The binder covers a patch of β-strands and neighbouring loops on a DUF2829 domain-containing protein from Clostridium tyrobutyricum. It is a 68-residue minibinder, and it meets this surface with a strand, a helix and the loop that joins them.

Target sequence: MENLTICDFGYAIKELKEGFKVRRQGWNGKGMFLTLFKPQVLIAKSEDGRVGEKEWLIPGDIKLEIQKTVYLKTVQDALVPWTPSQTDMLATDWERA

Starting binder sequence: SRETERRDLGDFLAEIVRVPHGEGAIYTITLRRKGSEARKRLRFEIPANLALLREQIFSVFIDRLIAQ

Predicted structure:
Amino acid sequence: MENLTICDFGYAIKELKEGFKVRRQGWNGKGMFLTLFKPQVLIAKSEDGRVGEKEWLIPGDIKLEIQKTVYLKTVQDALVPWTPSQTDMLATDWERA
Amino acid sequence: SRETERRDLGDFLAEIVRVPHGEGAIYTITLRRKGSEARKRLRFEIPANLALLREQIFSVFIDRLIAQ
Repeated sequence: MENLTICDFGYAIKELKEGFKVRRQGWNGKGMFLTLFKPQVLIAKSEDGRVGEKEWLIPGDIKLEIQKTVYLKTVQDALVPWTPSQTDMLATDWERA
Repeated sequence: SRETERRDLGDFLAEIVRVPHGEGAIYTITLRRKGSEARKRLRFEIPANLALLREQIFSVFIDRLIAQ
């Protein structure tokens, strides 16, 4: 059985959701790729420093939910949030990185 | 090794202590209103895969401490 859609943006999004890194073919020599961070929860714990009157009492733990986000790894070795251009969305040269 | 950064936030002073932990880091933010010895403190881990978001995470936690 053959896939009818290969290397387009839909394929790239599907691969990202499955945990793979993807790139445009022209990015290969530059070490650039996209990756999807799955939702995560960070919990900041209130550390009770009840040492005399120097501690400011605060409410309990603080929960922070990190939303699902696609990042681009740049040539400068940074991960930045990625927004596709129309050219990216219409490209047919997506591949696993 | 342990690193400490201090920030002046207008009415508040923040101290951010970073200790490496695995491939990420554990942070302690201590917030104090200027002119007071009282303080609030939060401790949390930022794993390596979230290092890009470090400043935004700090901002959220500091804002929450101030809003209390």

All structures and outcomes here are predicted by a structural model and, though plausible, have not been checked by experiment. Each design changes the current lead, the best binder up to that point, and is compared with it.

## Design 1: Asn49→Asp

With Asn49→Asp, in the loop before the binder's helix, the design is expected to be a stronger binder. Both side chains hydrogen bond to the target's Gln40, but a charged carboxylate may be the better acceptor. The binder's Leu52 also comes to rest against the target's Phe33. Asp49 is carried forward.

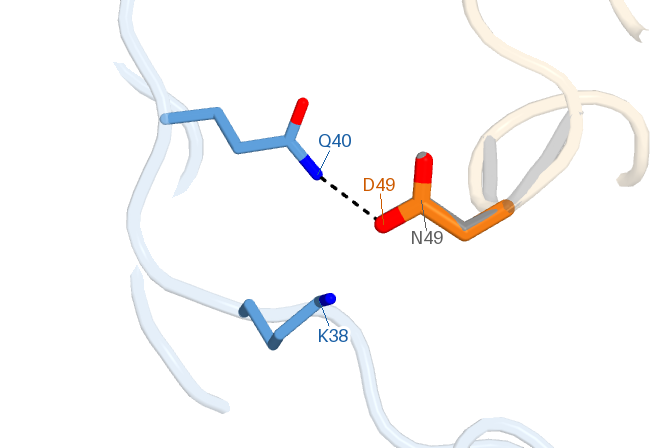
Asn49→Asp near the target's Lys38 and Gln40, with the old binder overlaid on the new pose, the old side chain in gray, the new one in orange and target residues in blue. These views use one predicted model apiece and draw its polar contacts as dashes; some don't hold up in repeat predictions, and the text doesn't count them.

## Design 2: Arg43→Tyr

Arg43→Tyr, on the binder's contacting strand, makes the modelled interaction stronger. The backbone hydrogen bond to the target's Lys45 remains, and the tyrosine adds contact with the target's Ser46, Glu47 and Asp48. Its flat ring may cover this stretch better than a flexible arginine does. Tyr43 joins the current lead.

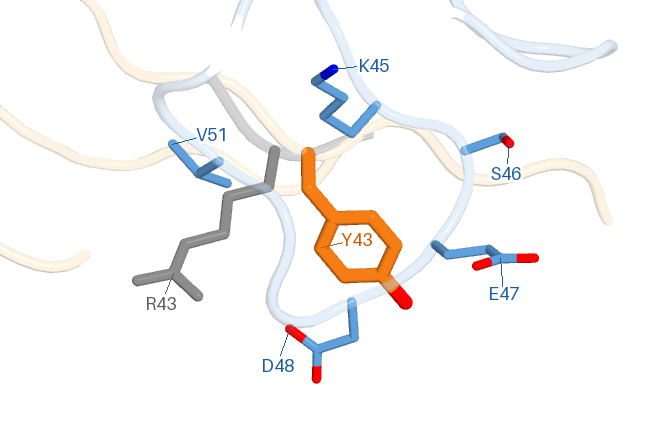
Arg43→Tyr with the target's Lys45, Ser46, Glu47, Asp48 and Val51.

## Design 3: Ala38→Lys, Leu52→Glu, Gln56→Asn and Val60→Thr

This design combines Ala38→Lys and Leu52→Glu in loops with Gln56→Asn and Val60→Thr in the helix, and is expected to be a stronger binder. Position 52 trades nonpolar contact with the target's Phe33 and Leu79 for a salt bridge to its Lys21. Where Gln56 only grazes the target's Ala78 and Leu79, Asn56 hydrogen bonds to the Leu79 backbone.

Thr60 lies against the target's Leu64 as valine does, and position 38 has no lasting contact before or after. The new polar bonds are plausible contributors, but this design cannot separate the changes. All four are kept.

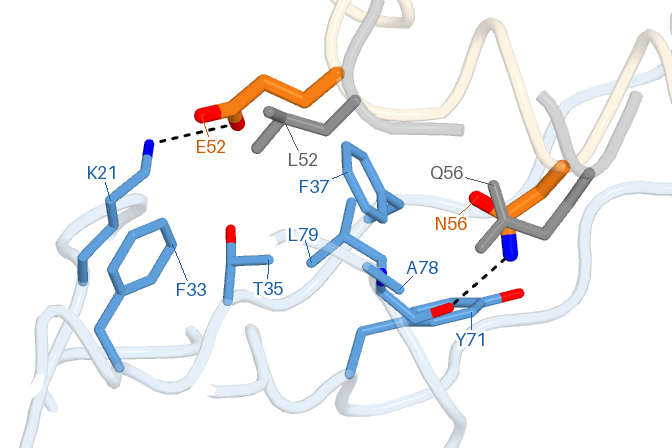
Leu52→Glu and Gln56→Asn among the target's Lys21, Phe33, Tyr71, Ala78 and Leu79.

## Design 4: Arg41→Ile

After Arg41→Ile on the strand, the modelled interaction gets much weaker. Arginine only brushes the target's Lys45 and Ser46, whereas isoleucine forms a backbone hydrogen bond with its Glu47. The binder's Leu42 gains contact with the target's Ser46, but Tyr43 loses both that residue and Asp48. Removing a positive charge near acidic target residues may be costly, or the strand may sit less well. Arg41 stays.

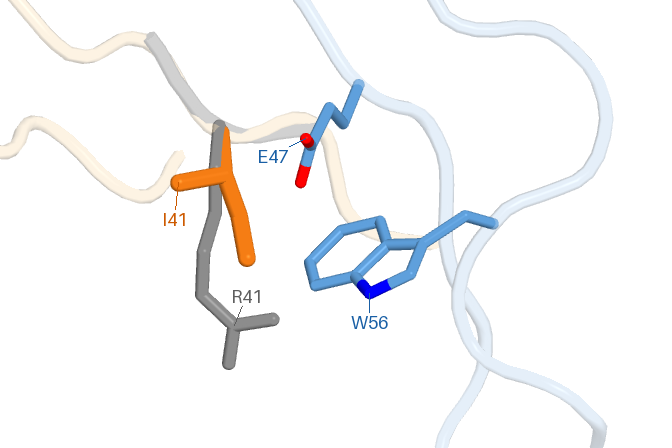
Arg41→Ile near the target's Glu47 and Trp56, with the old binder overlaid on the new pose.

## Design 5: Pro47→Leu, Phe61→Trp, Arg64→Lys and Leu65→Ile

Pro47→Leu in the loop, together with Phe61→Trp, Arg64→Lys and Leu65→Ile in the helix, gives what is expected to be a much weaker binder. The model cannot place it reliably, so its new contacts are unknown.

In the current lead, Phe61 sits against the target's Ala44, Ile62 and Leu64, while Arg64 leans on the target's Ile62 and hydrogen bonds to its Lys63 backbone. Pro47 and Leu65 make only glancing contact. Tryptophan may be too bulky, or the loop may need proline's stiffness, but no single change can be blamed. None is kept.

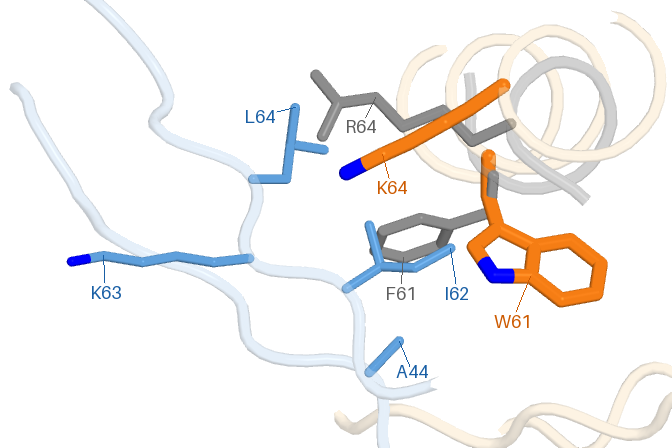
Phe61→Trp and Arg64→Lys by the target's Ala44, Ile62, Lys63 and Leu64, with the variant overlaid on the earlier design's pose.

## Design 6: Tyr43→Arg

Tyr43→Arg restores the starting residue and leaves the modelled interaction about the same. The backbone bond to the target's Lys45 survives, while the ring's contacts with its Ser46, Glu47 and Asp48 disappear. Those contacts therefore seem less important here than design 2 suggests, perhaps because arginine's charge offers some compensation near acidic residues. The current lead retains Tyr43.

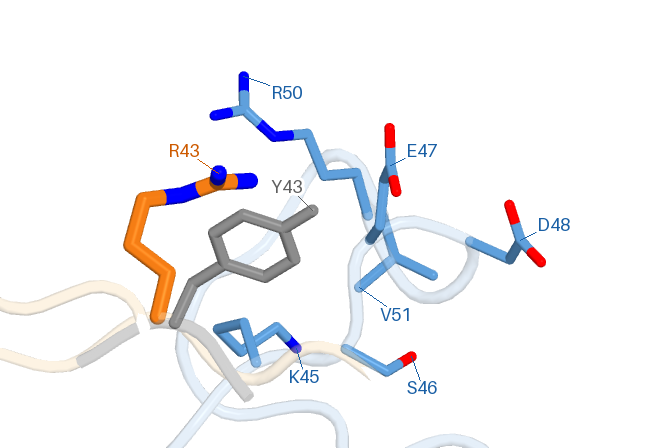
Tyr43→Arg beside the target's Lys45, Ser46, Glu47, Asp48, Arg50 and Val51.

## Design 7: Asn56→Ile

The helix change Asn56→Ile is expected to give a weaker binder. Isoleucine touches the target's Leu79, but its hydrocarbon side chain cannot replace asparagine's hydrogen bond to that residue's backbone, which probably explains the loss. Elsewhere, the binder's Arg41 gains a backbone bond to the target's Glu47, and Tyr43 loses the target's Asp48. Asn56 remains.

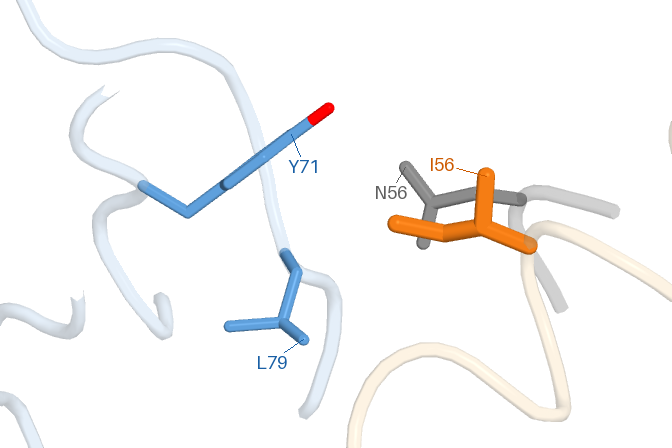
Asn56→Ile next to the target's Tyr71 and Leu79.

## Design 8: Leu65→Thr

With Leu65→Thr, late in the helix, the modelled interaction gets weaker. Either residue only skims the target's Ile62, and the differences appear elsewhere. The binder's Glu37 and Arg39 gain backbone bonds to the target's Val51 and Gly49, but its Lys38 approaches the like-charged target Arg50. On the strand, Leu42 loses the target's Ala44 and Ile62, and Tyr43 loses its Ser46.

Threonine is smaller and less suited to a helix than leucine, so it may disturb how the helix supports the strand. The change is dropped.

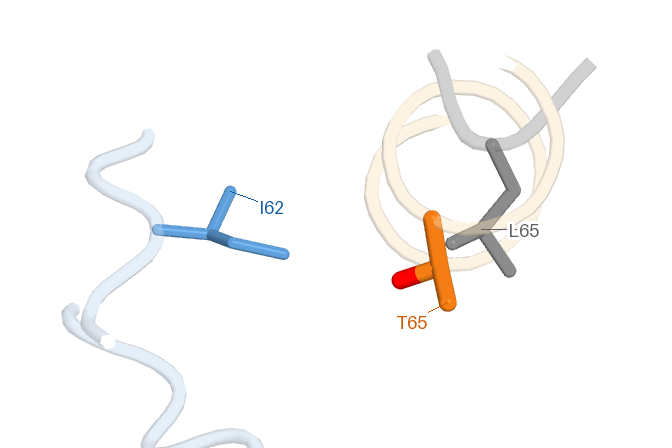
Leu65→Thr near the target's Ile62.

## Design 9: Asn56→Gln

Asn56→Gln lengthens the side chain by one carbon, and the design is expected to be a weaker binder. Glutamine still hydrogen bonds to the backbone of the target's Leu79, so that bond alone is not enough. As in design 8, the binder's Glu37 and Arg39 gain backbone bonds while Leu42 and Tyr43 lose contacts. The longer amide may make its bond at the cost of a poorer overall fit. Asn56 is retained.

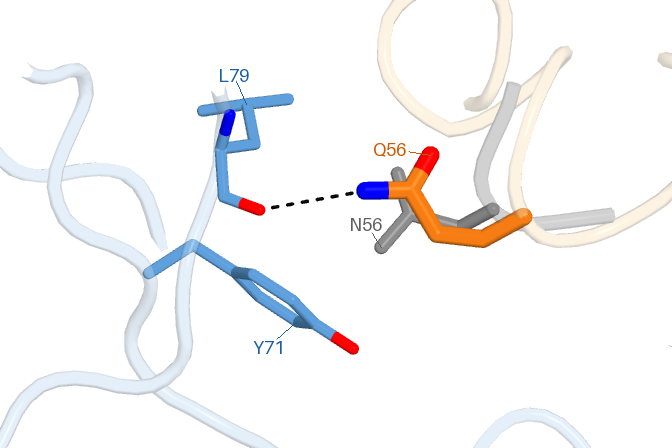
Asn56→Gln with the target's Tyr71 and Leu79.

## Design 10: Tyr43→Gln

The modelled interaction after Tyr43→Gln is weaker. Glutamine keeps the backbone bond to the target's Lys45 but gives up the ring's contacts with its Ser46, Glu47 and Asp48. New backbone bonds from the binder's Arg39 and Arg41 to the target's Gly49 and Glu47 do not make up the difference. Glutamine has neither tyrosine's broad face nor arginine's charge, which may be why it falls short. Tyr43 stays.

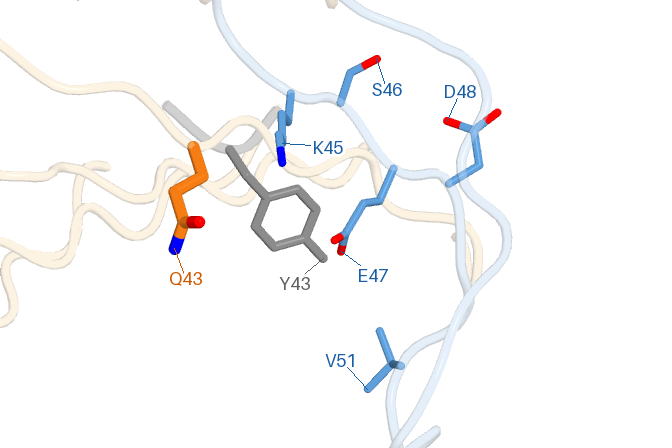
Tyr43→Gln alongside the target's Lys45, Ser46, Glu47, Asp48 and Val51.

## Design 11: Phe44→Met

Phe44→Met, on the strand, yields a design expected to be a much weaker binder. Both residues contact the target's Ala44, but the neighbours suffer: the binder's Leu42 loses the target's Ile62, and Tyr43 loses its Ser46 and Asp48. The binder's Glu37 and Arg39 again gain backbone bonds. The rigid phenyl ring may brace the strand in a way that flexible methionine cannot. The current lead keeps Phe44.

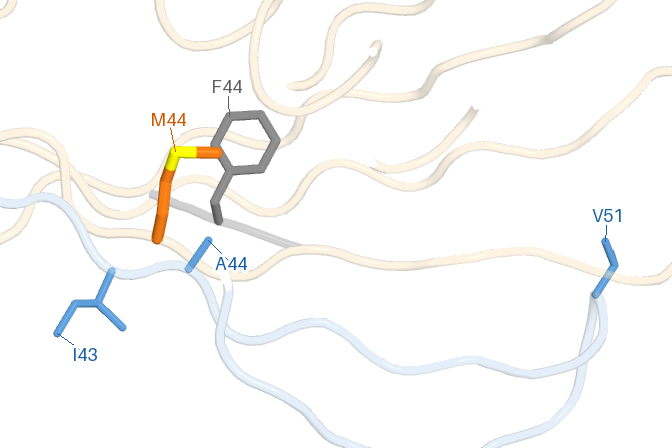
Phe44→Met by the target's Ile43, Ala44 and Val51.

## Design 12: Ala51→Met and Phe61→Met

With Ala51→Met in the loop and Phe61→Met in the helix, the modelled interaction gets stronger. Position 51 has no persistent target contact in either form. Met61 meets the same target residues as phenylalanine, Ala44, Ile62 and Leu64, and may adapt more closely to them. The binder's Gln68 gains a hydrogen bond to the backbone of the target's Gly60, while Tyr43 loses the target's Asp48. This design cannot divide the credit, and both methionines are carried forward.

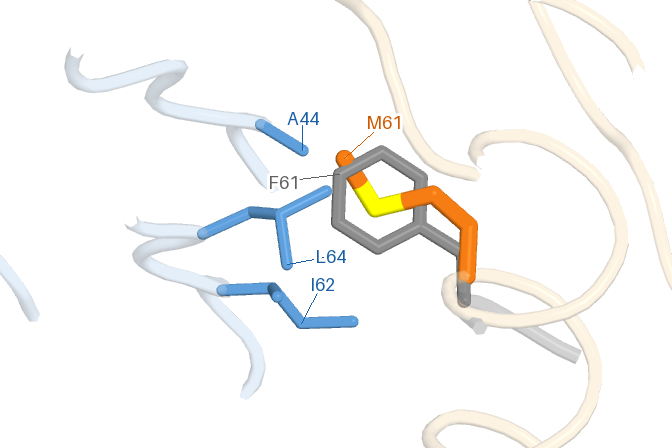
Phe61→Met against the target's Ala44, Ile62 and Leu64.

## Design 13: Met61→Phe

Met61→Phe, with Met51 left in place, is expected to make a weaker binder. The ring reaches the same nonpolar target residues, but the binder's Gln68 loses its bond to the target's Gly60. This outcome comes despite added backbone bonds from the binder's Glu37 and Arg39 and a salt bridge from its Lys40 to the target's Asp48.

The comparison isolates a predicted benefit of Met61, which may let the end of the helix settle closer to the target. Met61 stays.

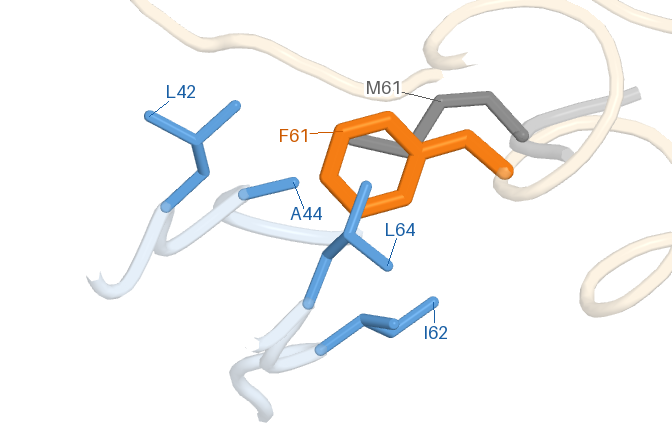
Met61→Phe among the target's Leu42, Ala44, Ile62 and Leu64.

## Design 14: Glu45→Gln and Glu52→Met

When Glu45→Gln on the strand is paired with Glu52→Met in the loop, the modelled interaction gets much weaker. Position 45 stays in slight contact with the target's Leu42. Met52 lies against the target's Lys21, Phe33 and Leu79, but cannot form glutamate's salt bridge to Lys21. That loss is a likely cause, although both changes remove a negative charge and either could matter. Neither is kept.

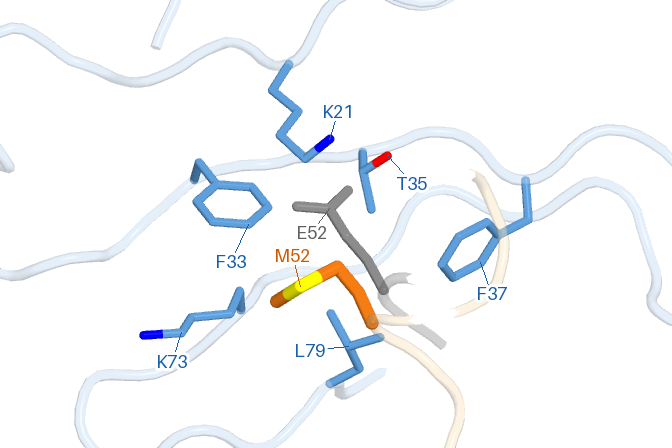
Glu52→Met with the target's Lys21, Phe33, Thr35, Phe37, Lys73 and Leu79.

## Design 15: Tyr43→Arg, Met51→Phe, Glu52→Leu and Met61→Phe

The design carrying Tyr43→Arg, Met51→Phe, Glu52→Leu and Met61→Phe is expected to be a much weaker binder. Arg43 keeps its backbone bond but lacks tyrosine's contacts, now with the target's Ser46 and Arg50. Leu52 touches the target's Leu79 instead of bridging to its Lys21. Phe51 has no steady contact, and Phe61 meets the same residues as methionine.

The binder's Asn56 and Gln68 also lose their hydrogen bonds to the target backbone, and its Leu53 loses the target's Ile66. Several losses probably add up, with only Met61→Phe already shown to be unfavorable alone. The current lead is unchanged.

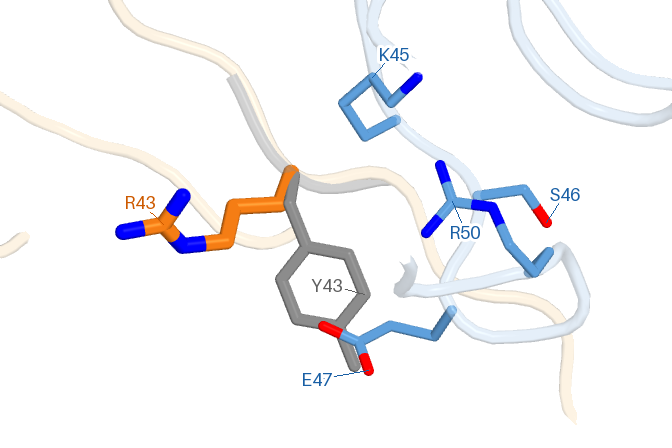
Tyr43→Arg near the target's Lys45, Ser46, Glu47 and Arg50.

## Design 16: Asp49→His

Asp49→His in the loop makes the modelled interaction much weaker. Histidine still hydrogen bonds to the target's Gln40, so the contacts do not explain the drop. Since aspartate also outperforms asparagine, a compact, negatively charged side chain seems to suit this position. Asp49 remains.

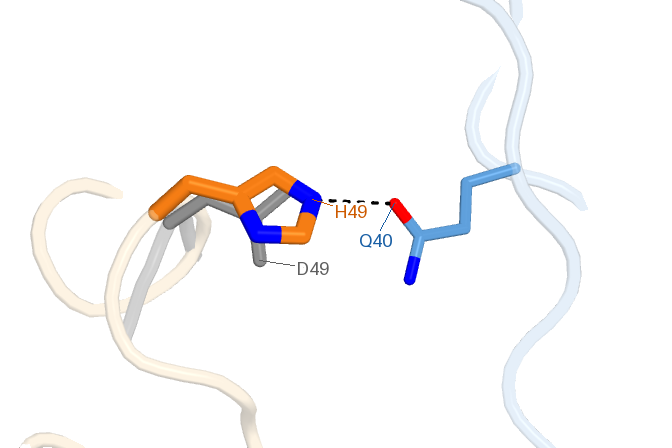
Asp49→His beside the target's Gln40.

## Design 17: Asn56→Ile

Made on the current lead, which now has Met51 and Met61, Asn56→Ile is expected to give a much weaker binder. This time the model finds no dependable placement on the target. Isoleucine cannot supply the side-chain hydrogen bond to the backbone of the target's Leu79, a likely cause as in design 7, though the larger penalty is unexplained. Asn56 is kept.

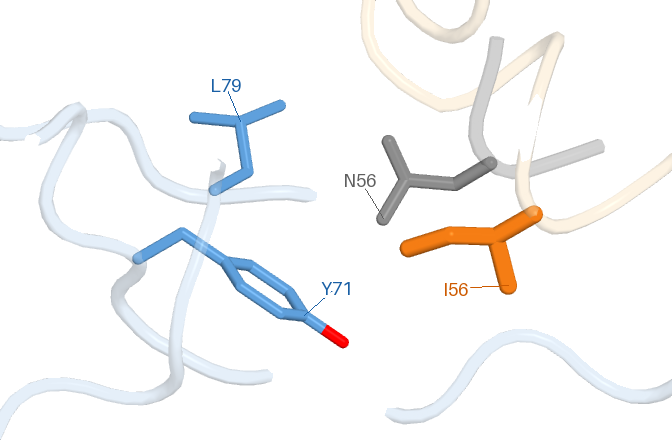
Asn56→Ile by the target's Tyr71 and Leu79.

## Design 18: Ser59→Lys

With Ser59→Lys in the helix, the modelled interaction gets stronger. Neither residue makes lasting contact with the target, so direct contacts do not account for the gain. Lysine favors helices more than serine does and may steady this one. The change enters the current lead.

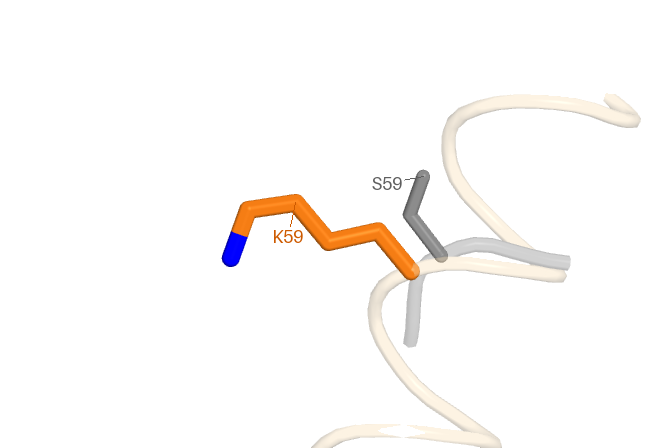
Ser59→Lys, with no target residue close enough to be drawn.

## The resulting binder and what the target favors

Design 18 is the best overall. It has a confidently modelled interface and is expected to be a much stronger binder than the starting design. It carries Ala38→Lys, Arg43→Tyr, Asn49→Asp, Ala51→Met, Leu52→Glu, Gln56→Asn, Ser59→Lys, Val60→Thr and Phe61→Met.

Final binder sequence: SRETERRDLGDFLAEIVRVPHGEGAIYTITLRRKGSEKRKRLYFEIPADLMELRENIFKTMIDRLIAQ

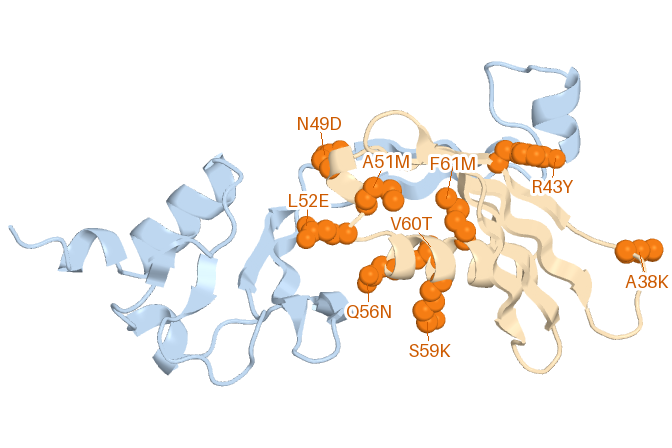
The whole final complex, with the target in pale blue, the binder in pale orange and side chains that differ from the start as orange spheres.

The predictions favor a nonpolar centre. The binder's Leu42, Phe44, Ile57 and Met61 cover the target's Leu42, Ala44, Ile62 and Leu64, while its Leu50 and Leu53 lie over the target's Phe37 and Ile66. The preferred shape depends on position, with an aromatic ring at 44 and flexible methionine at 61. Position 43 bonds to the target's Lys45 through its backbone and does best with tyrosine, although arginine can match it.

Around that centre, the predictions favor well-fitted polar groups: compact, acidic Asp49 for the target's Gln40, and the short amide of Asn56 for its Leu79 backbone. Glu52, opposite the target's Lys21, also appears useful, though it is never changed alone. The binder's Arg39 pairs with the target's Glu47, and its Arg64 and Gln68 bond to the target backbone at Lys63 and Gly60.

The model disfavors longer or nonpolar residues at binder position 56, histidine at 49 and glutamine at 43. It also argues for keeping Arg41 and Leu65 despite their slight contacts, and against extending backbone pairing around binder positions 37 to 41 at the expense of the contacts made by Leu42 and Tyr43.